Interviewer: The target is a bacterial peptidyl-prolyl cis-trans isomerase: MKKIIPLLASLLLTLGTTTPHAETAIINTSEGIITCKLFTKDAPNTVANFVGLATGTKEFKDPKTSEIVKRPFYNGLIFHRVISGFMIQGGDPLGTGTGGPGYQFANENTNASFSKPGVLAMANAGPNTNGSQFFITVAPTPNLQGDYNVFGQVISGQEVADKISNVATDPLDKPITPVIIKSITIQK

The starting design is a nanobody of 119 residues: QVQLQESGGGLVQAGGSLRLSCAASGYSLGIIDMGWYRQAPGKEREFVAAIIWRGRTKYADSVKGRFTISRDNAKNTVYLQMNSLKPEDTAVYYCAAVPAPSTDSHLYWGQGTQVTVSS

This is the structural model for those sequences.
Amino acid sequence: MKKIIPLLASLLLTLGTTTPHAETAIINTSEGIITCKLFTKDAPNTVANFVGLATGTKEFKDPKTSEIVKRPFYNGLIFHRVISGFMIQGGDPLGTGTGGPGYQFANENTNASFSKPGVLAMANAGPNTNGSQFFITVAPTPNLQGDYNVFGQVISGQEVADKISNVATDPLDKPITPVIIKSITIQK
Amino acid sequence: QVQLQESGGGLVQAGGSLRLSCAASGYSLGIIDMGWYRQAPGKEREFVAAIIWRGRTKYADSVKGRFTISRDNAKNTVYLQMNSLKPEDTAVYYCAAVPAPSTDSHLYWGQGTQVTVSS
């Protein structure tokens, strides 16, 4: 009788069937939800940085006090620069475009394609200057190819990103009514 | 840093034409969008025209049909052809450039060029 096989299959289910390919980021904004697949294999350190900042499990330098702290970094931050037909940019604790977590780290995934909208990438000030600021594209942007550390892709809520890119802005592309990142939760 | 150099301003009679140019140089990251703003004496700086990534154009309502923006990507230069000029078009015209996503920059401005339209 072949009834021993079901017992062995049940035992083999514990061998690491929980191997995640990618984590999912749920970006809850004042304009709606944007959900991104994170490229854990292609950009492991970038994803770990983003997840750690989002969940409050990574230390950062508080820009107001200069203290090393742990808290959900992105909660209450804004999309401080939004450009119709291009991208939305956020994750600056100062809200000005010049802030970050008090550290920088190397590029990982600079060969990823910008040929489709919904690319999630780190903003920077040149090679290997990744910190906390990120952007989401709302159109094909092949002119960005090679210059940015890509760590994810929108899998739902692209219409929310599109909406954010079209809000009224001042001359520096800052939304007149703040677009707030309420929370970023990570789903494994 | 991005440097913007405007040229082509001057004095013109109403109904006349001018062509403004703005050349962008410097900065290791690319320039995404280029455009024009203007500021009349005692007024806030206002949007005139922009040419966006992929050549899409935007115009202020007050200049639609009279002004045409174009871009030479090889030269990183934007042009503003201004036709059927009116006295209310008199202003300092500023070139503006939008850099690629950055943690050290926002809109870049030129020094401005005077356009004066006499009646």

How does it sit on the target?

Designer: It has no reliably predicted position. All structures and binding changes here come from computation, not measurement. Numbering runs sequentially along each chain, without an antibody scheme.

Interviewer: Round 1 makes Arg56Ser in the binder's CDR2 loop and Pro101Val in CDR3. What happens?

Designer: Predicted binding is essentially unchanged. Neither version settles on the target, so there are no dependable contacts to compare. The starting design remains the current lead.

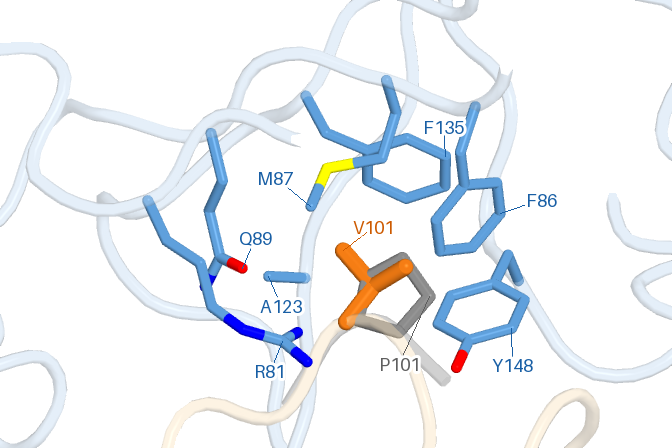
Pro101Val near target Phe86, Met87 and Phe135, with the old side chain gray, the new one orange and target residues blue. These views use one predicted model apiece and draw its polar contacts as dashes; the discussion ignores those that don't recur across predictions.

Interviewer: And round 2, Lys58Ile in CDR2 with Ser102Asn in CDR3?

Designer: It performs about the same in silico. The placement stays uncertain, and neither mutation is kept.

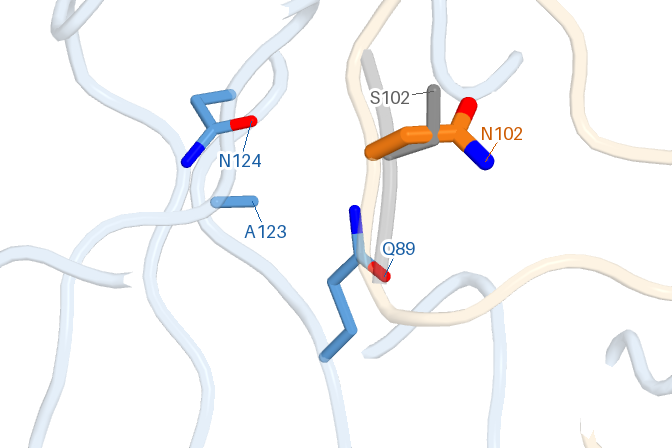
Ser102Asn beside target Gln89, Ala123 and Asn124.

Interviewer: What does Pro99Arg, in CDR3, do in round 3?

Designer: Predicted binding is improved, and the nanobody now has a credible pose. Arg99 hydrogen-bonds to target Asn124, including its backbone, and to target Tyr148. Proline has no hydrogen-bond donor and restricts the backbone, so replacing it may help the loop both adjust and attach. This becomes the current lead.

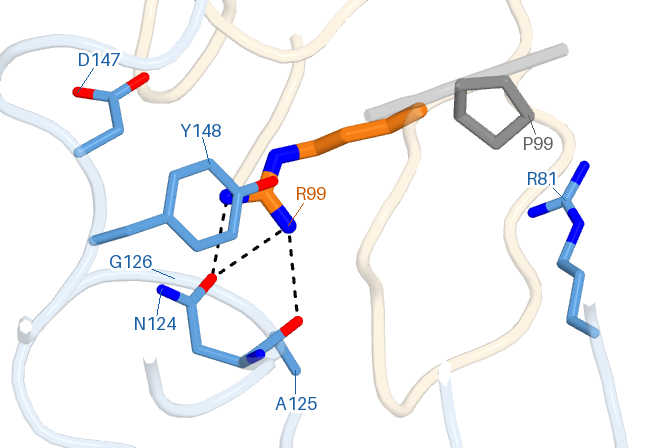
Pro99Arg with target Arg81, Asn124 and Tyr148.

Interviewer: Round 4 pairs Tyr27Glu in CDR1 with Arg99Leu. How does it fare?

Designer: It underperforms in silico, and the pose becomes uncertain again. Binder Tyr27 lies against target Gly126, Pro127 and Asp147, bonding to the aspartate's backbone. Glutamate might be repelled there, while leucine cannot make Arg99's side-chain hydrogen bonds. Either could be responsible, and both are dropped.

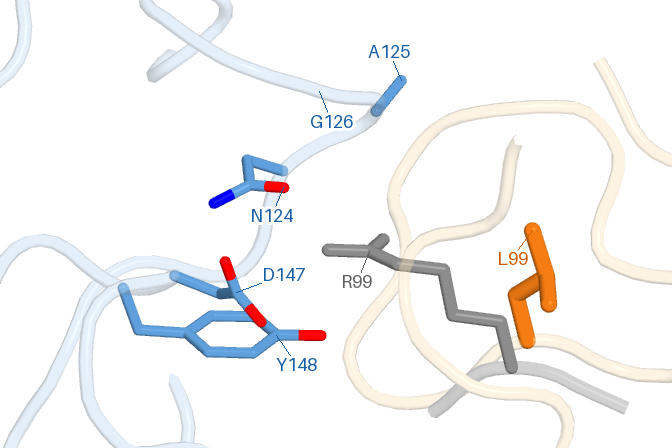
Arg99Leu with target Asn124, Asp147 and Tyr148.

Interviewer: What about round 5, Arg54Asn in CDR2 and Val98Arg in CDR3?

Designer: The pair outperforms the current lead in silico and carries forward. Val98 only grazes target Arg81, whereas Arg98 rests against it and forms a salt bridge with target Asp173, which may offset having two positive charges so close. Binder Arg99 adds a backbone hydrogen bond to target Arg81. Meanwhile, position 54 gives up its contact with target Gly85, and binder Trp53 leaves target Asn143. The salt bridge is a plausible cause, but it isn't isolated.

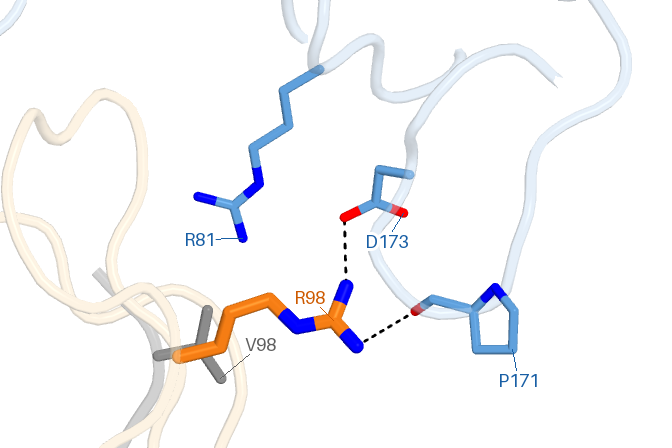
Val98Arg near target Arg81, Pro171 and Asp173.

Interviewer: Round 6 is Trp53Phe, in CDR2. What follows?

Designer: Predicted binding stays about level. Either ring lies against target Gly85 and Phe86, suggesting the smaller aromatic covers that patch adequately. Binder Tyr27 loses touch with target Gly126. The current lead keeps tryptophan.

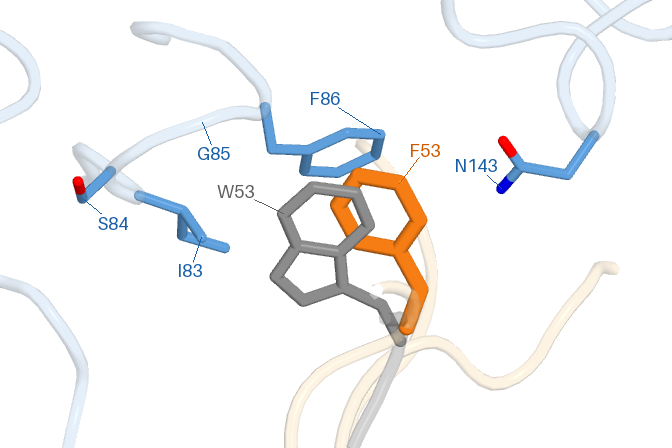
Trp53Phe beside target Gly85, Phe86 and Asn143.

Interviewer: Round 7 combines Ile32Trp in CDR1 with Arg98Trp, Pro101Phe and Thr103Tyr in CDR3. The result?

Designer: Predicted binding is sharply reduced, with no trustworthy pose, and the set is discarded. In the current lead, Ile32 touches target Phe86, and Pro101 nestles among target Phe86, Met87, Ala123, Phe135, Leu144 and Tyr148. Binder Thr103 hydrogen-bonds to the target backbone at Asn124 and Ala125. Large rings may overcrowd these places, and tryptophan cannot keep Arg98's salt bridge, but the blame can't be divided.

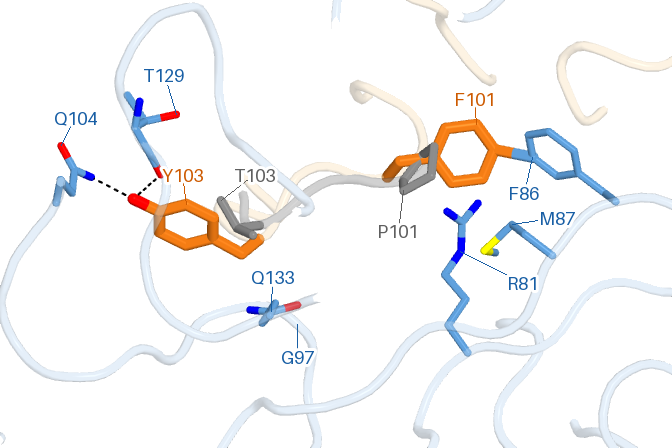
Thr103Tyr and Pro101Phe with target Arg81, Phe86, Met87 and Gln133.

Interviewer: And Pro101Phe with Ser102Asn, in round 8?

Designer: That underperforms badly in silico and also loses the pose, so neither stays. Phenylalanine may be too large for the hydrophobic pocket around binder Pro101. Asparagine could also disturb the loop where Ser102's backbone bonds to target Gln89.

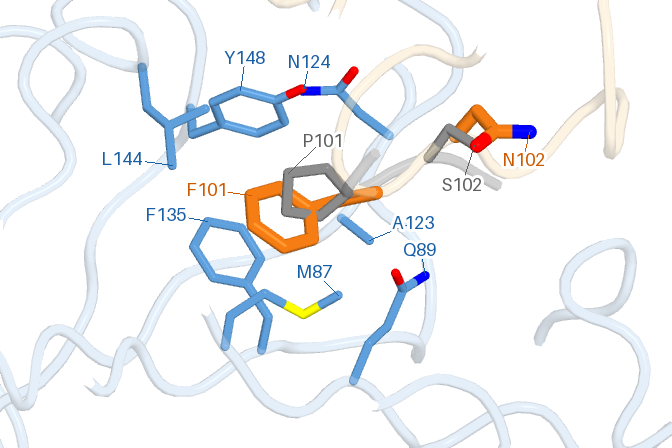
Pro101Phe and Ser102Asn among target Met87, Gln89, Phe135 and Tyr148.

Interviewer: Round 9 takes Trp53Phe together with Ala100Leu in CDR3. What is predicted?

Designer: Improved binding in the model, making this the current lead. Ala100 only brushes the target, while Leu100 presses against target Arg81 and Phe86 and bonds through its backbone to Tyr148. Phe53 keeps target Phe86 and trades Gly85 for Thr141 and Asn143. Elsewhere, binder Ile52 meets target Ile83, binder Asn54 bonds to target Gly85's backbone, and framework Phe47 reaches target Pro171, though Arg99's backbone bond is lost. Since Trp53Phe alone is neutral, leucine's extra nonpolar surface probably matters, by itself or in partnership with Phe53.

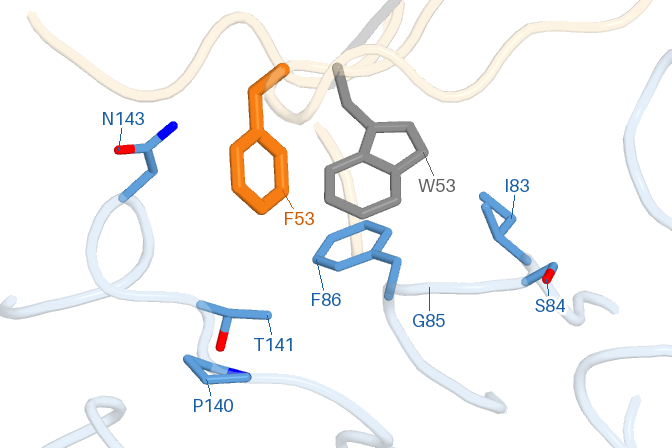
Trp53Phe with target Phe86, Thr141 and Asn143.

Interviewer: How about round 10, Gly30Asn and Asp33Thr in CDR1?

Designer: There is no appreciable change in predicted binding, and neither is adopted. Thr33 removes a negative charge near target Asp173, while Asn30, like glycine, only skims target Asn143. Binder Phe53 and Arg56 lose contact with target Thr141 and Gly85 respectively, perhaps cancelling any relief.

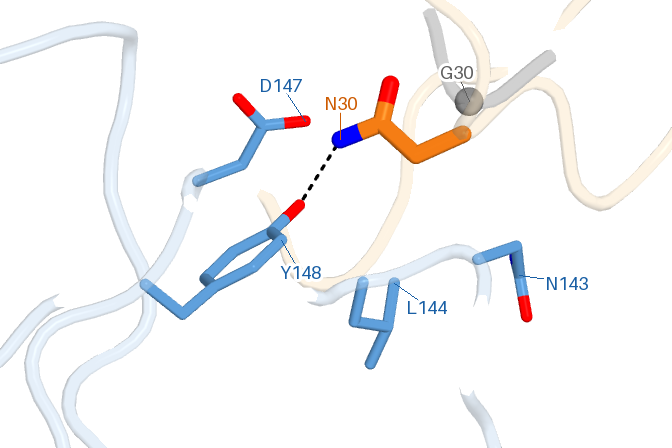
Gly30Asn near target Asn143 and Asp147.

Interviewer: What does Pro101Ser do in round 11?

Designer: It reduces predicted binding, so proline stays. Serine makes hydrogen bonds with target Gln89 and Asn124 but gives up proline's hydrophobic packing. Binder Leu100 picks up target Met87 and Ala123, while binder Phe47 and Ile52 lose their contacts. A polar hydroxyl seems a poor match for this largely nonpolar pocket.

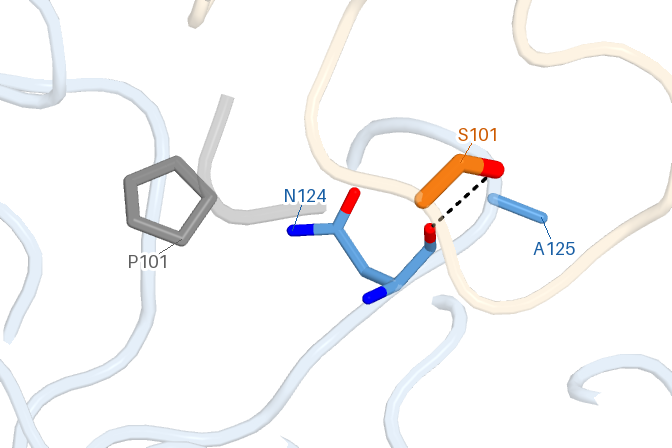
Pro101Ser near target Asn124 and Ala125, with the old binder laid onto the new pose.

Interviewer: And Ile52Asn, in CDR2, for round 12?

Designer: It underperforms by a wide margin in silico and is dropped. Isoleucine sits against target Ile83, whereas asparagine hardly reaches Ile83 or Ser84, and binder Arg56 comes away from target Gly85. The two side chains are similar in size, so this lone mutation suggests that the spot needs hydrophobic character.

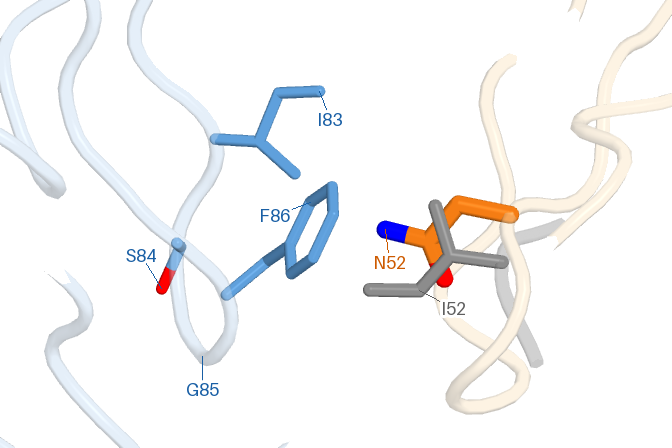
Ile52Asn beside target Ile83, Ser84 and Gly85.

Interviewer: Round 13 brings Gly30Leu, Asn54Arg, Arg99Leu and Pro101Leu. How do they do?

Designer: Predicted binding is greatly reduced, and none is kept. Leu99 loses arginine's hydrogen bonds to target Asn124, and binder Leu100 and Ser102 lose their hold on target Arg81. Arg54 bonds to the target backbone at Pro140 instead of Gly85. Yet Leu101 still occupies the pocket, Leu30's backbone bonds to target Asn143, and binder Asp33 gains a salt bridge with target Arg81. The contacts don't readily explain so large a fall.

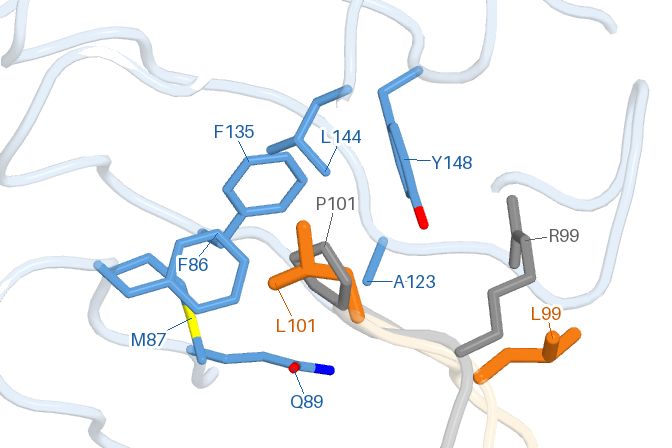
Pro101Leu and Arg99Leu with target Phe86, Met87, Phe135 and Tyr148.

Interviewer: Round 14 has Gly30Asn, Ile31Arg, Asp33Thr and Pro101Ala. What happens?

Designer: This set outperforms the current lead in silico and replaces it. In CDR1, Ile31 has no lasting contact, but Arg31 forms a salt bridge with target Asp147, and Asn30's backbone bonds to target Asn143. Ala101 covers less of the pocket than proline, keeping target Phe135 and Tyr148. Unlike proline it has a backbone NH, and it makes a main-chain hydrogen bond with target Asn124. Binder Ser102 also bonds to that asparagine, while binder Arg99 releases it and regains its backbone bond to target Arg81. The mutations at 30 and 33 are neutral as a pair, so the gain appears to need Arg31, Ala101 or both.

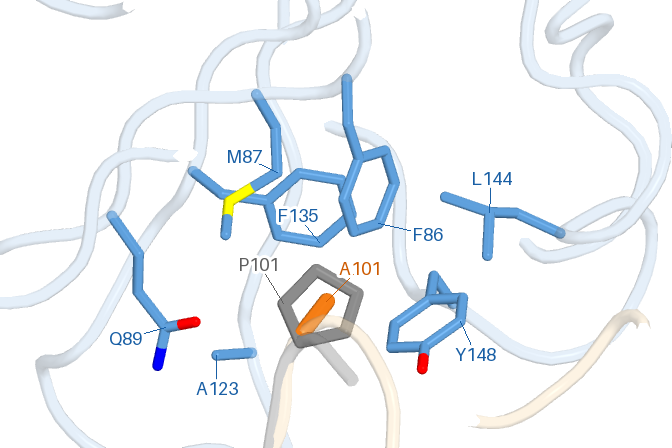
Pro101Ala among target Phe86, Phe135 and Tyr148.

Interviewer: What of Asp104Ser and His106Phe, in CDR3, in round 15?

Designer: Predicted binding is reduced, and both are set aside. Position 104 touches the target only lightly and 106 has no stable contact, before or after, so the effect may be indirect. Binder Ser102, Ser105 and Leu107 lose contacts with target Asn124, Gly97 and Leu172 respectively, although binder Arg99 recovers its bonds to Asn124.

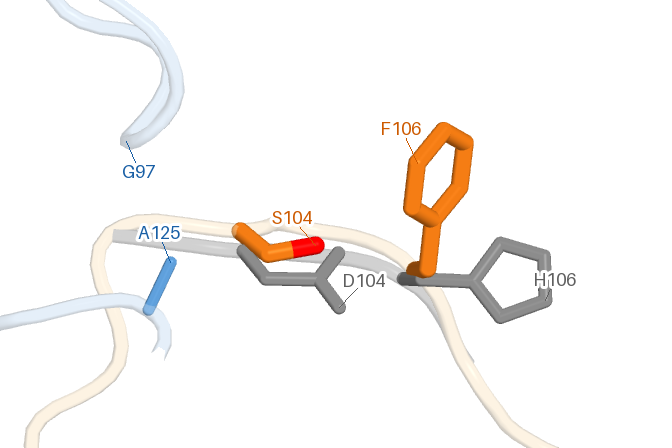
Asp104Ser and His106Phe near target Gly97 and Ala125.

Interviewer: Round 16 makes Arg99Tyr and Leu107Ile in CDR3. How does it compare?

Designer: It outperforms the current lead in silico, and both are kept. Tyr99 retains the backbone bond to target Arg81, and Ile107 leans on target Leu172 as leucine does. These matching contacts leave the gain unexplained.

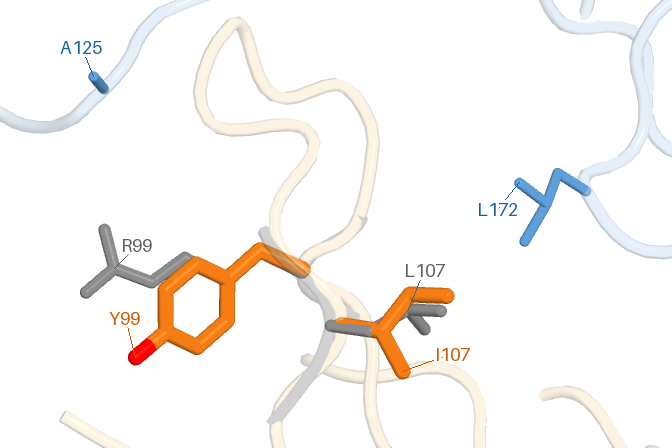
Arg99Tyr and Leu107Ile with target Ala125 and Leu172.

Interviewer: Which design is best overall?

Designer: The one from round 16: QVQLQESGGGLVQAGGSLRLSCAASGYSLNRITMGWYRQAPGKEREFVAAIIFNGRTKYADSVKGRFTISRDNAKNTVYLQMNSLKPEDTAVYYCAARYLASTDSHIYWGQGTQVTVSS

It carries Gly30Asn, Ile31Arg, Asp33Thr, Trp53Phe, Arg54Asn, Val98Arg, Pro99Tyr, Ala100Leu, Pro101Ala and Leu107Ile. Predicted binding is greatly improved over the start, and the interface is modelled with confidence.

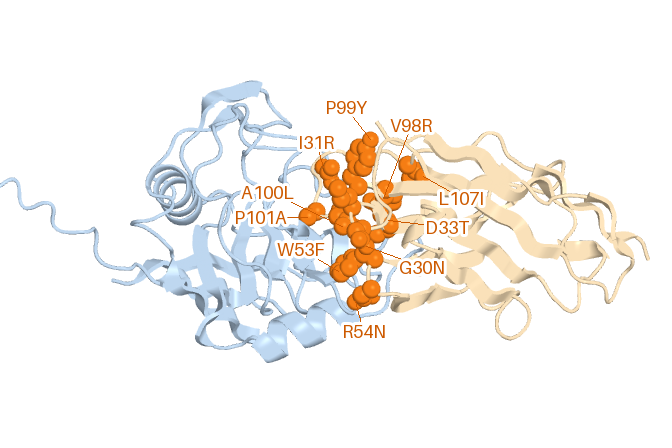
The whole final complex, with the target pale blue, the binder pale orange and side chains that differ from the start as orange spheres.

Interviewer: So what does this target want from a binder?

Designer: The predictions favor a CDR3 that fits the hydrophobic pocket, with leucine at 100 against target Phe86 and Leu144 and a compact nonpolar residue, alanine or proline, at 101. Small polar Ser102, Thr103 and Ser105 then hydrogen-bond to the target backbone. At 99, tyrosine or arginine serves, while leucine appears only in combinations that underperform.

In CDR2, they favor hydrophobic Ile52 against target Ile83 and an aromatic at 53 against target Phe86. Binder arginines at 31 and 98 complement target Asp147 and Asp173, though neither is tested alone.

The clearest things to avoid are polar replacements at 52 and 101. On the less direct evidence of combined mutations, the predictions also disfavor bulky side chains at 101, crowding the interface with large rings, and changing Asp104 and His106 together, however little those two touch the target.